Target, a PqqD family peptide modification chaperone from Micromonospora (possibly one domain of it): MTTLNDDTILIRGLDVTARRGEAAVEFTESAKDGILLETLMGRYVLDSDAVVPWLLVDGRRTVGQVLDGVAEQSGRPLEEVRQPTYELFRQLQEFGLLTEATPADIAVLTRP

Starting binder, a nanobody (VHH): EVQLVESGGGLVQAGGSLRLSCVASGISLSGRRNAWYRQPPGNERDWVATIGRFFTHDADSVKGRFTVSRDNAKNTLYLQMNSLEPEDTATYYCWDKALNIWGQGTLVTVSS

The site combined a strand segment of the target (R43 to L46) and the adjoining D47 with a helical surface that included P84, E87, L88, Q91, L92, E94 and F95. The binder approached it mainly through CDR2. Residues are numbered sequentially along each chain, not by an antibody scheme.

All structures and effects on binding reported here came from computation, not experiment. Each candidate was compared with the template, the best design up to that point, and its substitutions were carried forward only where stated.

## Candidate 1

R33→Y in CDR1 and R53→Y in CDR2 replaced the binder's salt-bridge partners for target E94 and E87, respectively; R33 had also touched target F95. The candidate came out far behind in the prediction and could not be placed reliably. Tyrosine lacks a positive charge, so losing both ion pairs was a plausible cause.

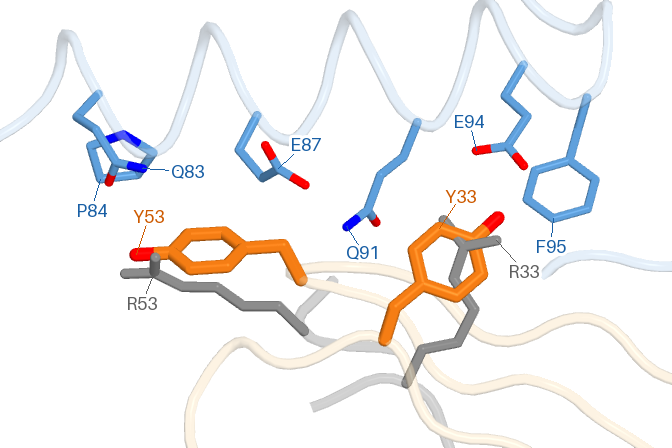
R33→Y and R53→Y near target E87, E94 and F95, with old side chains in gray, new ones in orange and target residues in blue. Only one of the repeated predictions is pictured each time, with dashes for its possible hydrogen bonds; the discussion ignores those that don't recur across predictions.

## Candidate 2

F54→R and T56→V altered CDR2 residues whose backbones hydrogen-bonded to those of target D47 and V45. F54 also lay against target D49, P84, E87 and L88. The pair was predicted to diminish binding sharply, and no dependable complex emerged. Arginine may have been a poor fit for the partly nonpolar surface beneath the ring.

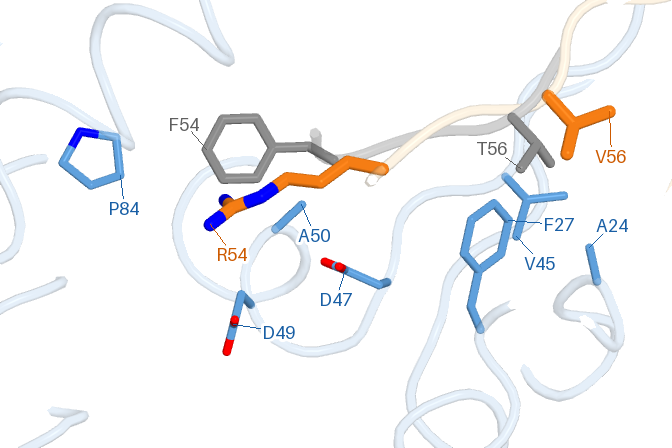
F54→R and T56→V near target V45, D47, D49 and P84.

## Candidate 3

Within CDR1, R33→H changed the partner of target E94 and F95, and N34→L a residue without stable target contact. The prediction put this candidate far behind, with its orientation uncertain. Histidine, shorter and mostly neutral, probably could not maintain the salt bridge.

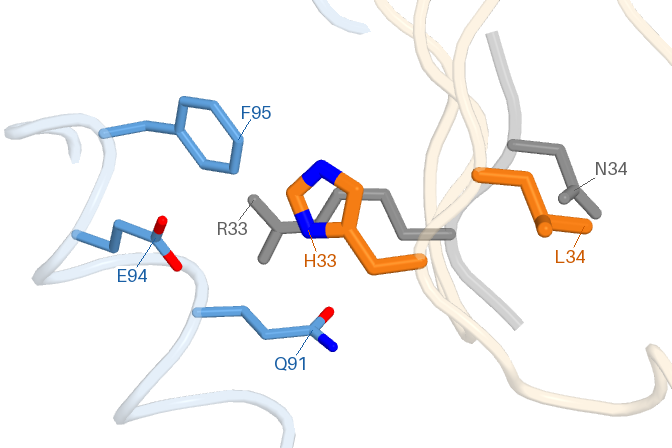
R33→H and N34→L near target Q91, E94 and F95.

## Candidate 4

T56→F and D58→E affected the stretch whose backbone paired with target V45 and R43; D58 also rested against R43. Predicted binding fell steeply, leaving no trustworthy arrangement. Backbone bonds need no particular side chain, but a bulky ring might have crowded the paired strands.

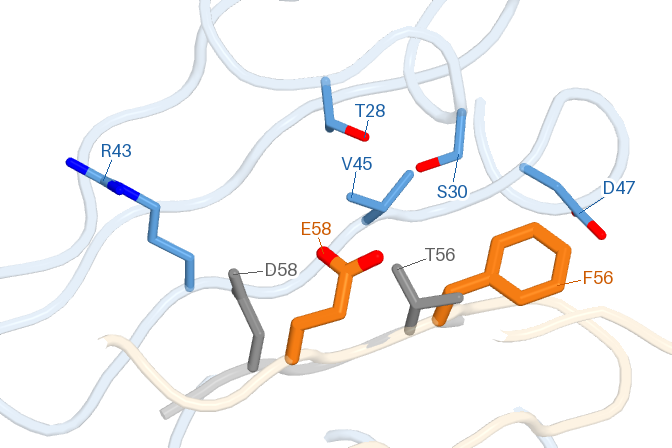
T56→F and D58→E near target S30, R43 and V45.

## Candidate 5

F55→Q replaced a ring that contacted target Q91 and F95, and T56→W the backbone partner of target V45. This candidate also finished far behind in the prediction, without a well-defined complex. Either lost nonpolar contact at 55 or added bulk at 56 could have been responsible.

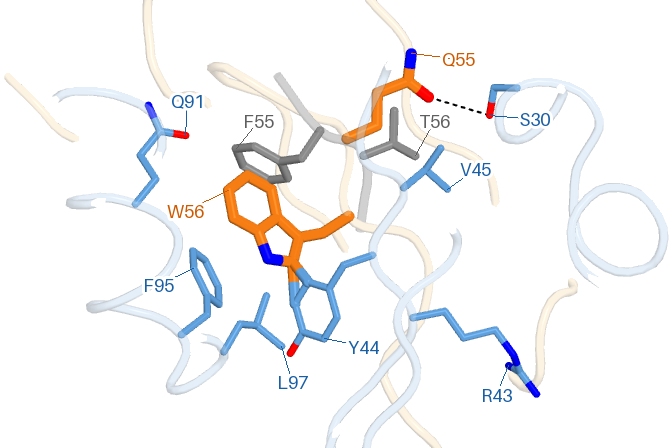
F55→Q and T56→W near target V45, Q91 and F95.

## Candidate 6

F54→L and F55→Y changed neighboring rings, the first lying on target D49, P84, E87 and L88, the second on target Q91 and F95. A large drop in binding was predicted, and placement was unreliable. Leucine offers less flat surface and tyrosine adds a hydroxyl, either of which might have disturbed a close fit.

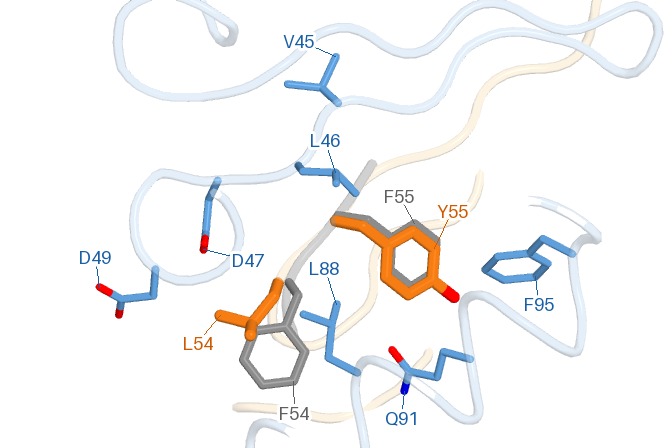
F54→L and F55→Y near target D49, L88, Q91 and F95.

## Candidate 7

F55→M accompanied H57→Q. F55 had touched target Q91 and F95, while H57 had leaned on target Y44 and hydrogen-bonded to it and to the target M41 backbone. The candidate came out behind in the prediction, with no clear binding geometry. Exchanging rings for flexible chains may have loosened the interface.

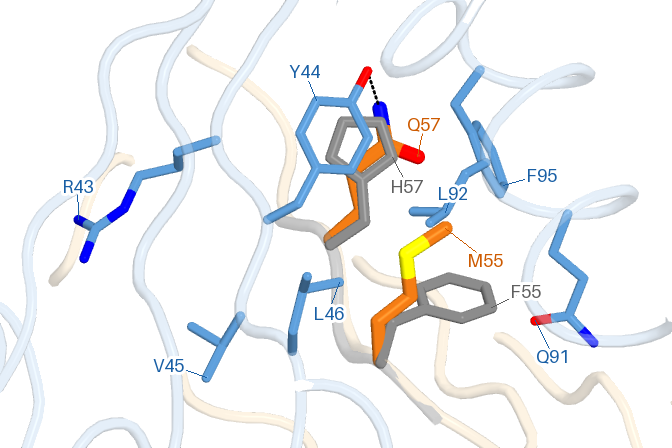
F55→M and H57→Q near target Y44, Q91 and F95.

## Candidate 8

R53→L removed the charge paired with target E87, and D58→S shortened the residue beside target R43. Together they were predicted to diminish binding greatly, and the complex was poorly determined. The missing salt bridge was a reasonable suspect, though its effect was not isolated.

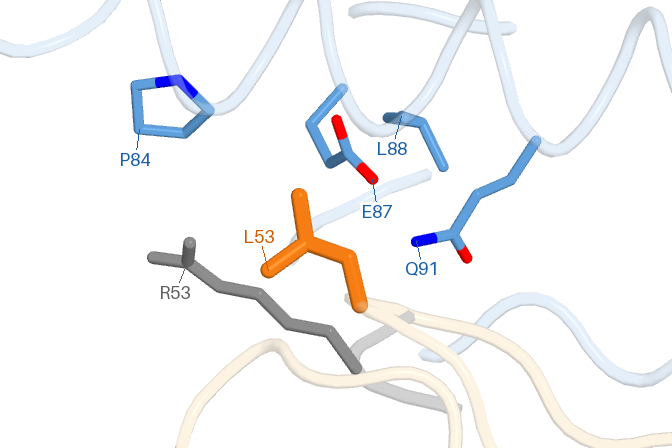
R53→L near target P84, E87 and L88.

## Candidate 9

G52→L added a side chain at a CDR2 position lacking stable target contact, and H57→Y replaced the residue hydrogen-bonded to target M41 and Y44. The pair was predicted to boost binding, and this candidate became the template.

L52 reached target Q91 and F95, and Y57 lay against target Y44 and F95. Binder F55 gained contact with target Y44, L46 and L92. The hydrogen bonds of H57 disappeared, as did the backbone bond between binder D58 and target R43. Fuller burial of the target's nonpolar surface apparently outweighed these losses, although credit could not be divided between the substitutions.

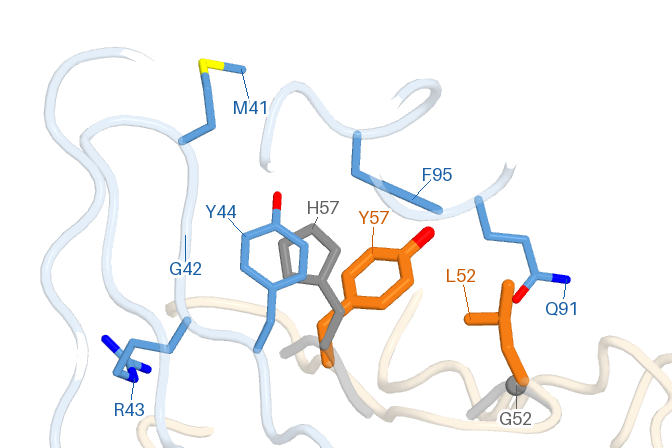
G52→L and H57→Y near target Y44, Q91 and F95.

## Candidate 10

F55→I changed the residue now surrounded by target Y44, L46, Q91, L92 and F95, while L99→A trimmed a CDR3 residue without persistent target contact. The candidate came out ahead in the prediction and was adopted as the template.

I55 kept the same neighbors, A99 remained uninvolved, and binder R33 lost its contact with target F95. Isoleucine may have fitted the hydrophobic pocket more comfortably, but the contacts did not explain the gain.

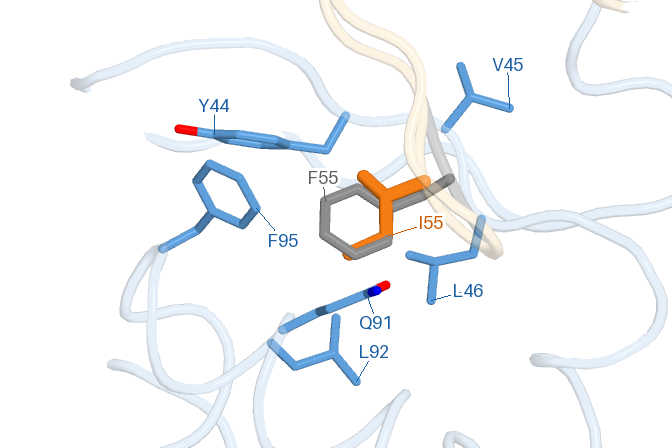
F55→I among target Y44, L46, Q91, L92 and F95.

## Candidate 11

I55→W enlarged the residue in that pocket, and D58→E lengthened one that only grazed target R43. The prediction left the candidate far behind and gave no reliable structure for the complex. Tryptophan was probably too large for the space between the target's strand and helix.

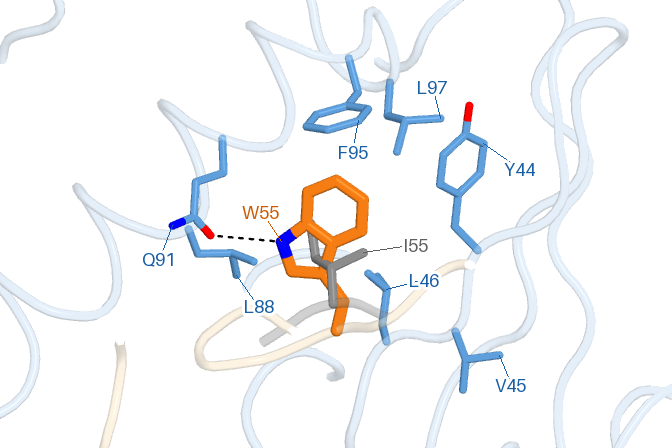
I55→W near target Y44, L46, L88 and F95.

## Candidate 12

R33→F replaced the partner of target E94, and F54→N the ring lying on target D49, P84, E87 and L88. Binding was predicted to weaken greatly, with no settled orientation. Loss of the charge, of the ring's broad surface, or of both could have accounted for this.

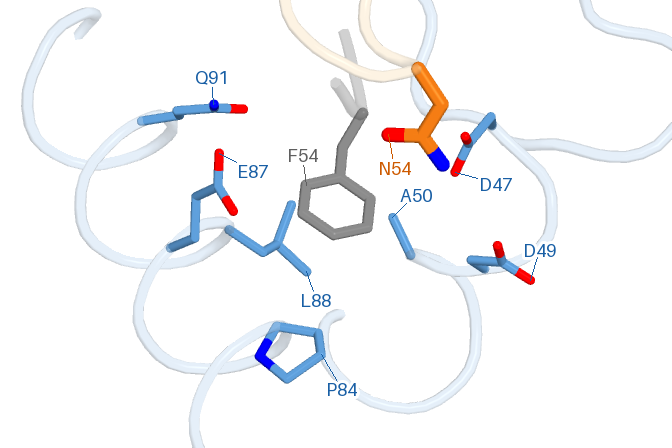
F54→N, with the variant laid onto the earlier design's pose, near target D49, P84, E87 and L88.

## Candidate 13

T56→N altered the backbone partner of target V45, and D58→G removed a side chain in marginal contact with target R43. Predicted binding was essentially unchanged, and the template was retained. N56 preserved the backbone bond, and G58 still brushed R43. Neither original side chain therefore seemed essential in this template.

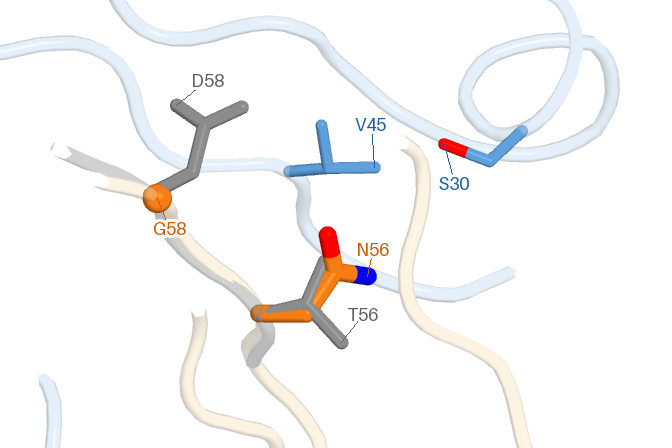
T56→N and D58→G near target S30 and V45.

## Candidate 14

R33→Y took away the charge facing target E94, while I55→V shortened the residue enclosed by target Y44, L46, Q91, L92 and F95. The candidate trailed far behind in the prediction and could not be positioned with certainty. Valine might have underfilled the pocket, but the lost salt bridge was an equally available explanation.

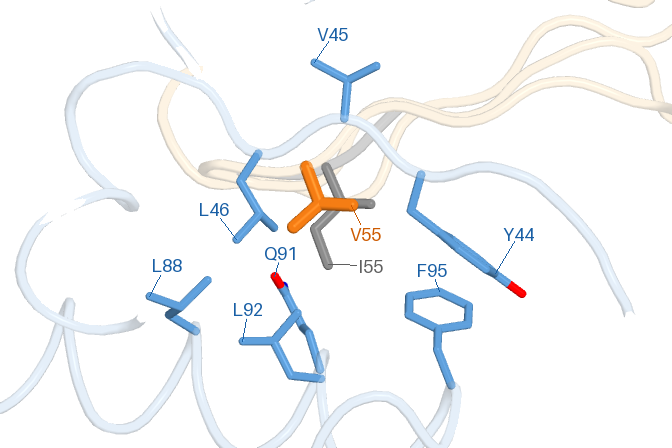
I55→V near target Y44, L46, L92 and F95.

## Candidate 15

T56→N, at the backbone partner of target V45, was combined with Y57→L, at the ring touching target Y44 and F95. This combination was predicted to diminish binding severely and yielded no credible complex. Because N56 had been tolerated in candidate 13, loss of the aromatic ring at 57 was the likelier cause.

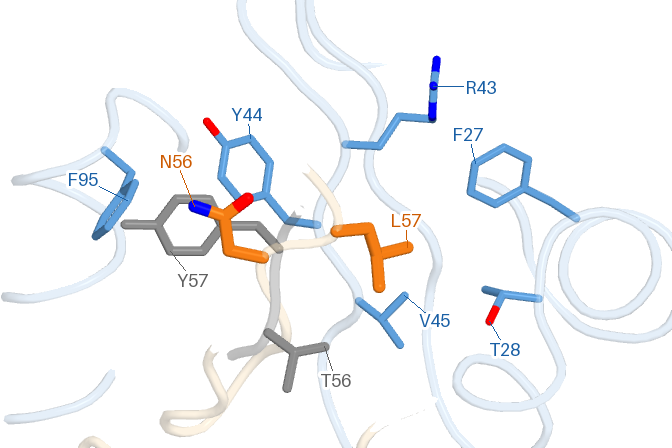
T56→N and Y57→L near target Y44, V45 and F95.

## Candidate 16

R33→Q neutralized the partner of target E94, and Y57→W enlarged the ring against target Y44 and F95. In the prediction, the candidate came out behind.

Q33 made no lasting target contact, whereas W57 retained both aromatic neighbors. Binder L52 and F54 gained backbone hydrogen bonds to target Q91, but L52 no longer nestled against it, and F54 traded side-chain contact with target D49 and P84 for D47. The lost salt bridge, this rearrangement, or both may have caused the decline.

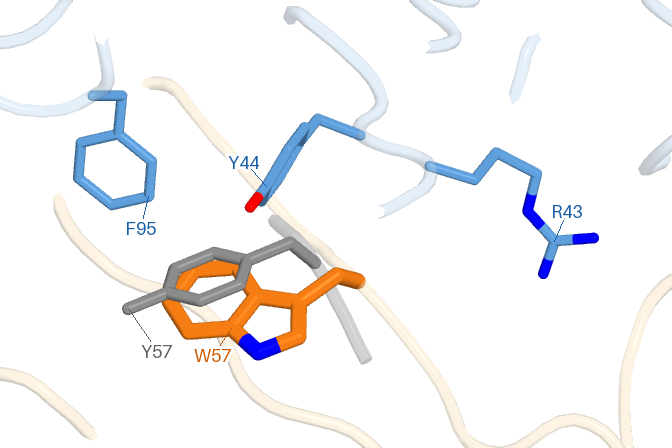
Y57→W near target R43, Y44 and F95.

## Candidate 17

R32→G removed a CDR1 side chain without stable target contact, and D58→Q neutralized the residue at the fringe of target R43. These substitutions were predicted to boost binding and were carried into the template. G32 formed no lasting contact and Q58 only skimmed R43, so the contacts left the gain unexplained. An indirect effect on loop conformation was possible.

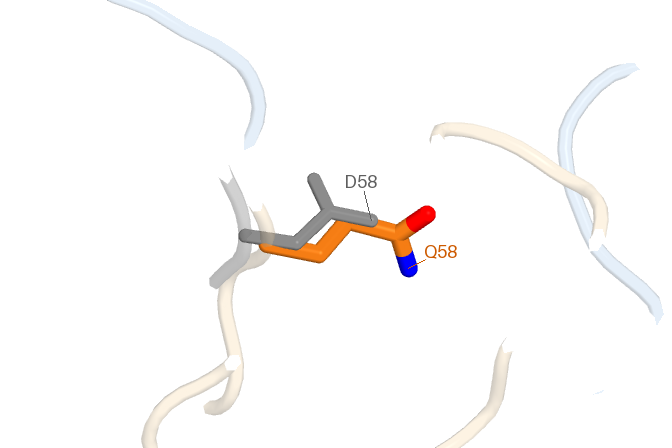
D58→Q, with no target residue close enough to be drawn.

## Candidate 18

R33→N and Y57→Q replaced the partner of target E94 and the ring touching target Y44 and F95. The candidate fell far behind in the prediction.

N33 had no stable target partner. Q57 touched and hydrogen-bonded to target Y44 but did not reach F95, while binder Q58 picked up target F27. The new interactions apparently could not offset losing the salt bridge and the aromatic contact.

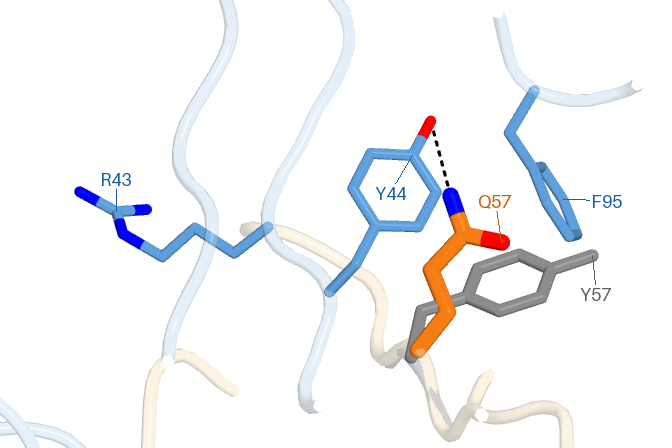
Y57→Q near target R43, Y44 and F95.

## Candidate 19

R53→Y replaced the arginine that rested on and ion-paired with target E87, and F54→L the ring covering target D49, P84, E87 and L88. The pair was predicted to diminish binding by a wide margin.

Y53 lay against target P84, E87 and L88 and hydrogen-bonded to the P84 backbone. L54 kept its backbone bond to target D47 and touched D47, D49, A50 and L88, but no longer P84 or E87. These neutral contacts seemed a poor exchange for the salt bridge and the phenylalanine's fit.

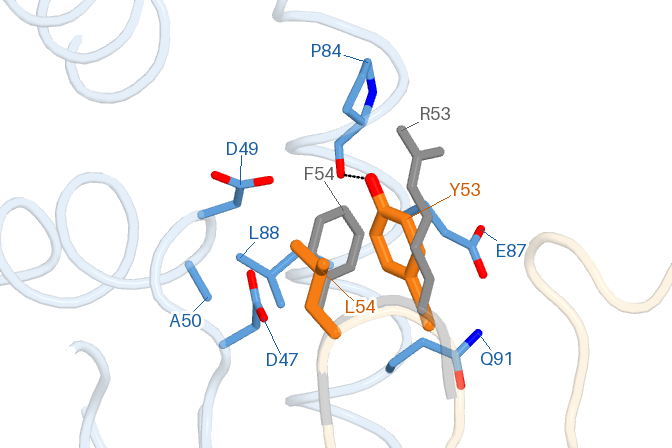
R53→Y and F54→L near target D47, P84, E87 and L88.

## Final design and site preferences

Candidate 17 was the best design overall. It carried R32→G, G52→L, F55→I, H57→Y, D58→Q and L99→A, came out far ahead of the starting binder in the prediction, and had a confidently modelled interface.

Final sequence: EVQLVESGGGLVQAGGSLRLSCVASGISLSGGRNAWYRQPPGNERDWVATILRFITYQADSVKGRFTVSRDNAKNTLYLQMNSLEPEDTATYYCWDKAANIWGQGTLVTVSS

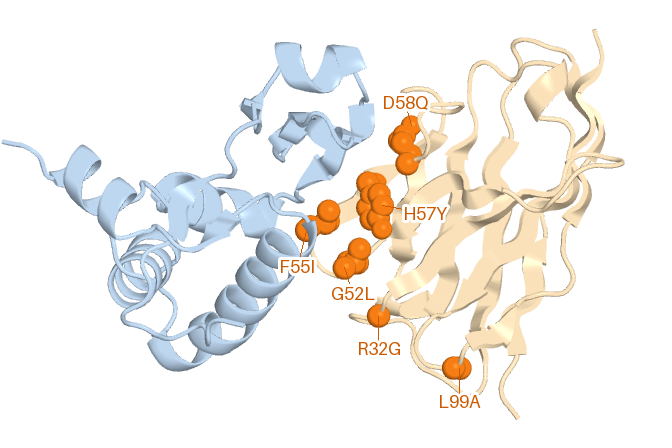
The whole final complex, with the target in pale blue, the binder in pale orange and side chains that differ from the start as orange spheres.

The predictions favored a hydrophobic CDR2 core supported by salt bridges, though every candidate carried paired substitutions, so individual preferences remained inferences. Around target Y44, L46, Q91, L92 and F95, the preferred binder residues were leucine at 52, isoleucine at 55 and an aromatic residue, best tyrosine, at 57. Phenylalanine at 54 suited the surface formed by target D49, P84, E87 and L88. Arginines at 33 and 53 complemented target E94 and E87, and every candidate that replaced either came out behind.

The backbones of binder 54 and 56 anchored the loop to target D47 and V45. Position 56 accommodated threonine or asparagine, and position 58 tolerated glycine or glutamine in place of aspartate. The predictions argued against giving up either arginine or the rings at 54 and 57, introducing tryptophan or a polar side chain at 55, or placing a bulky aromatic residue at 56.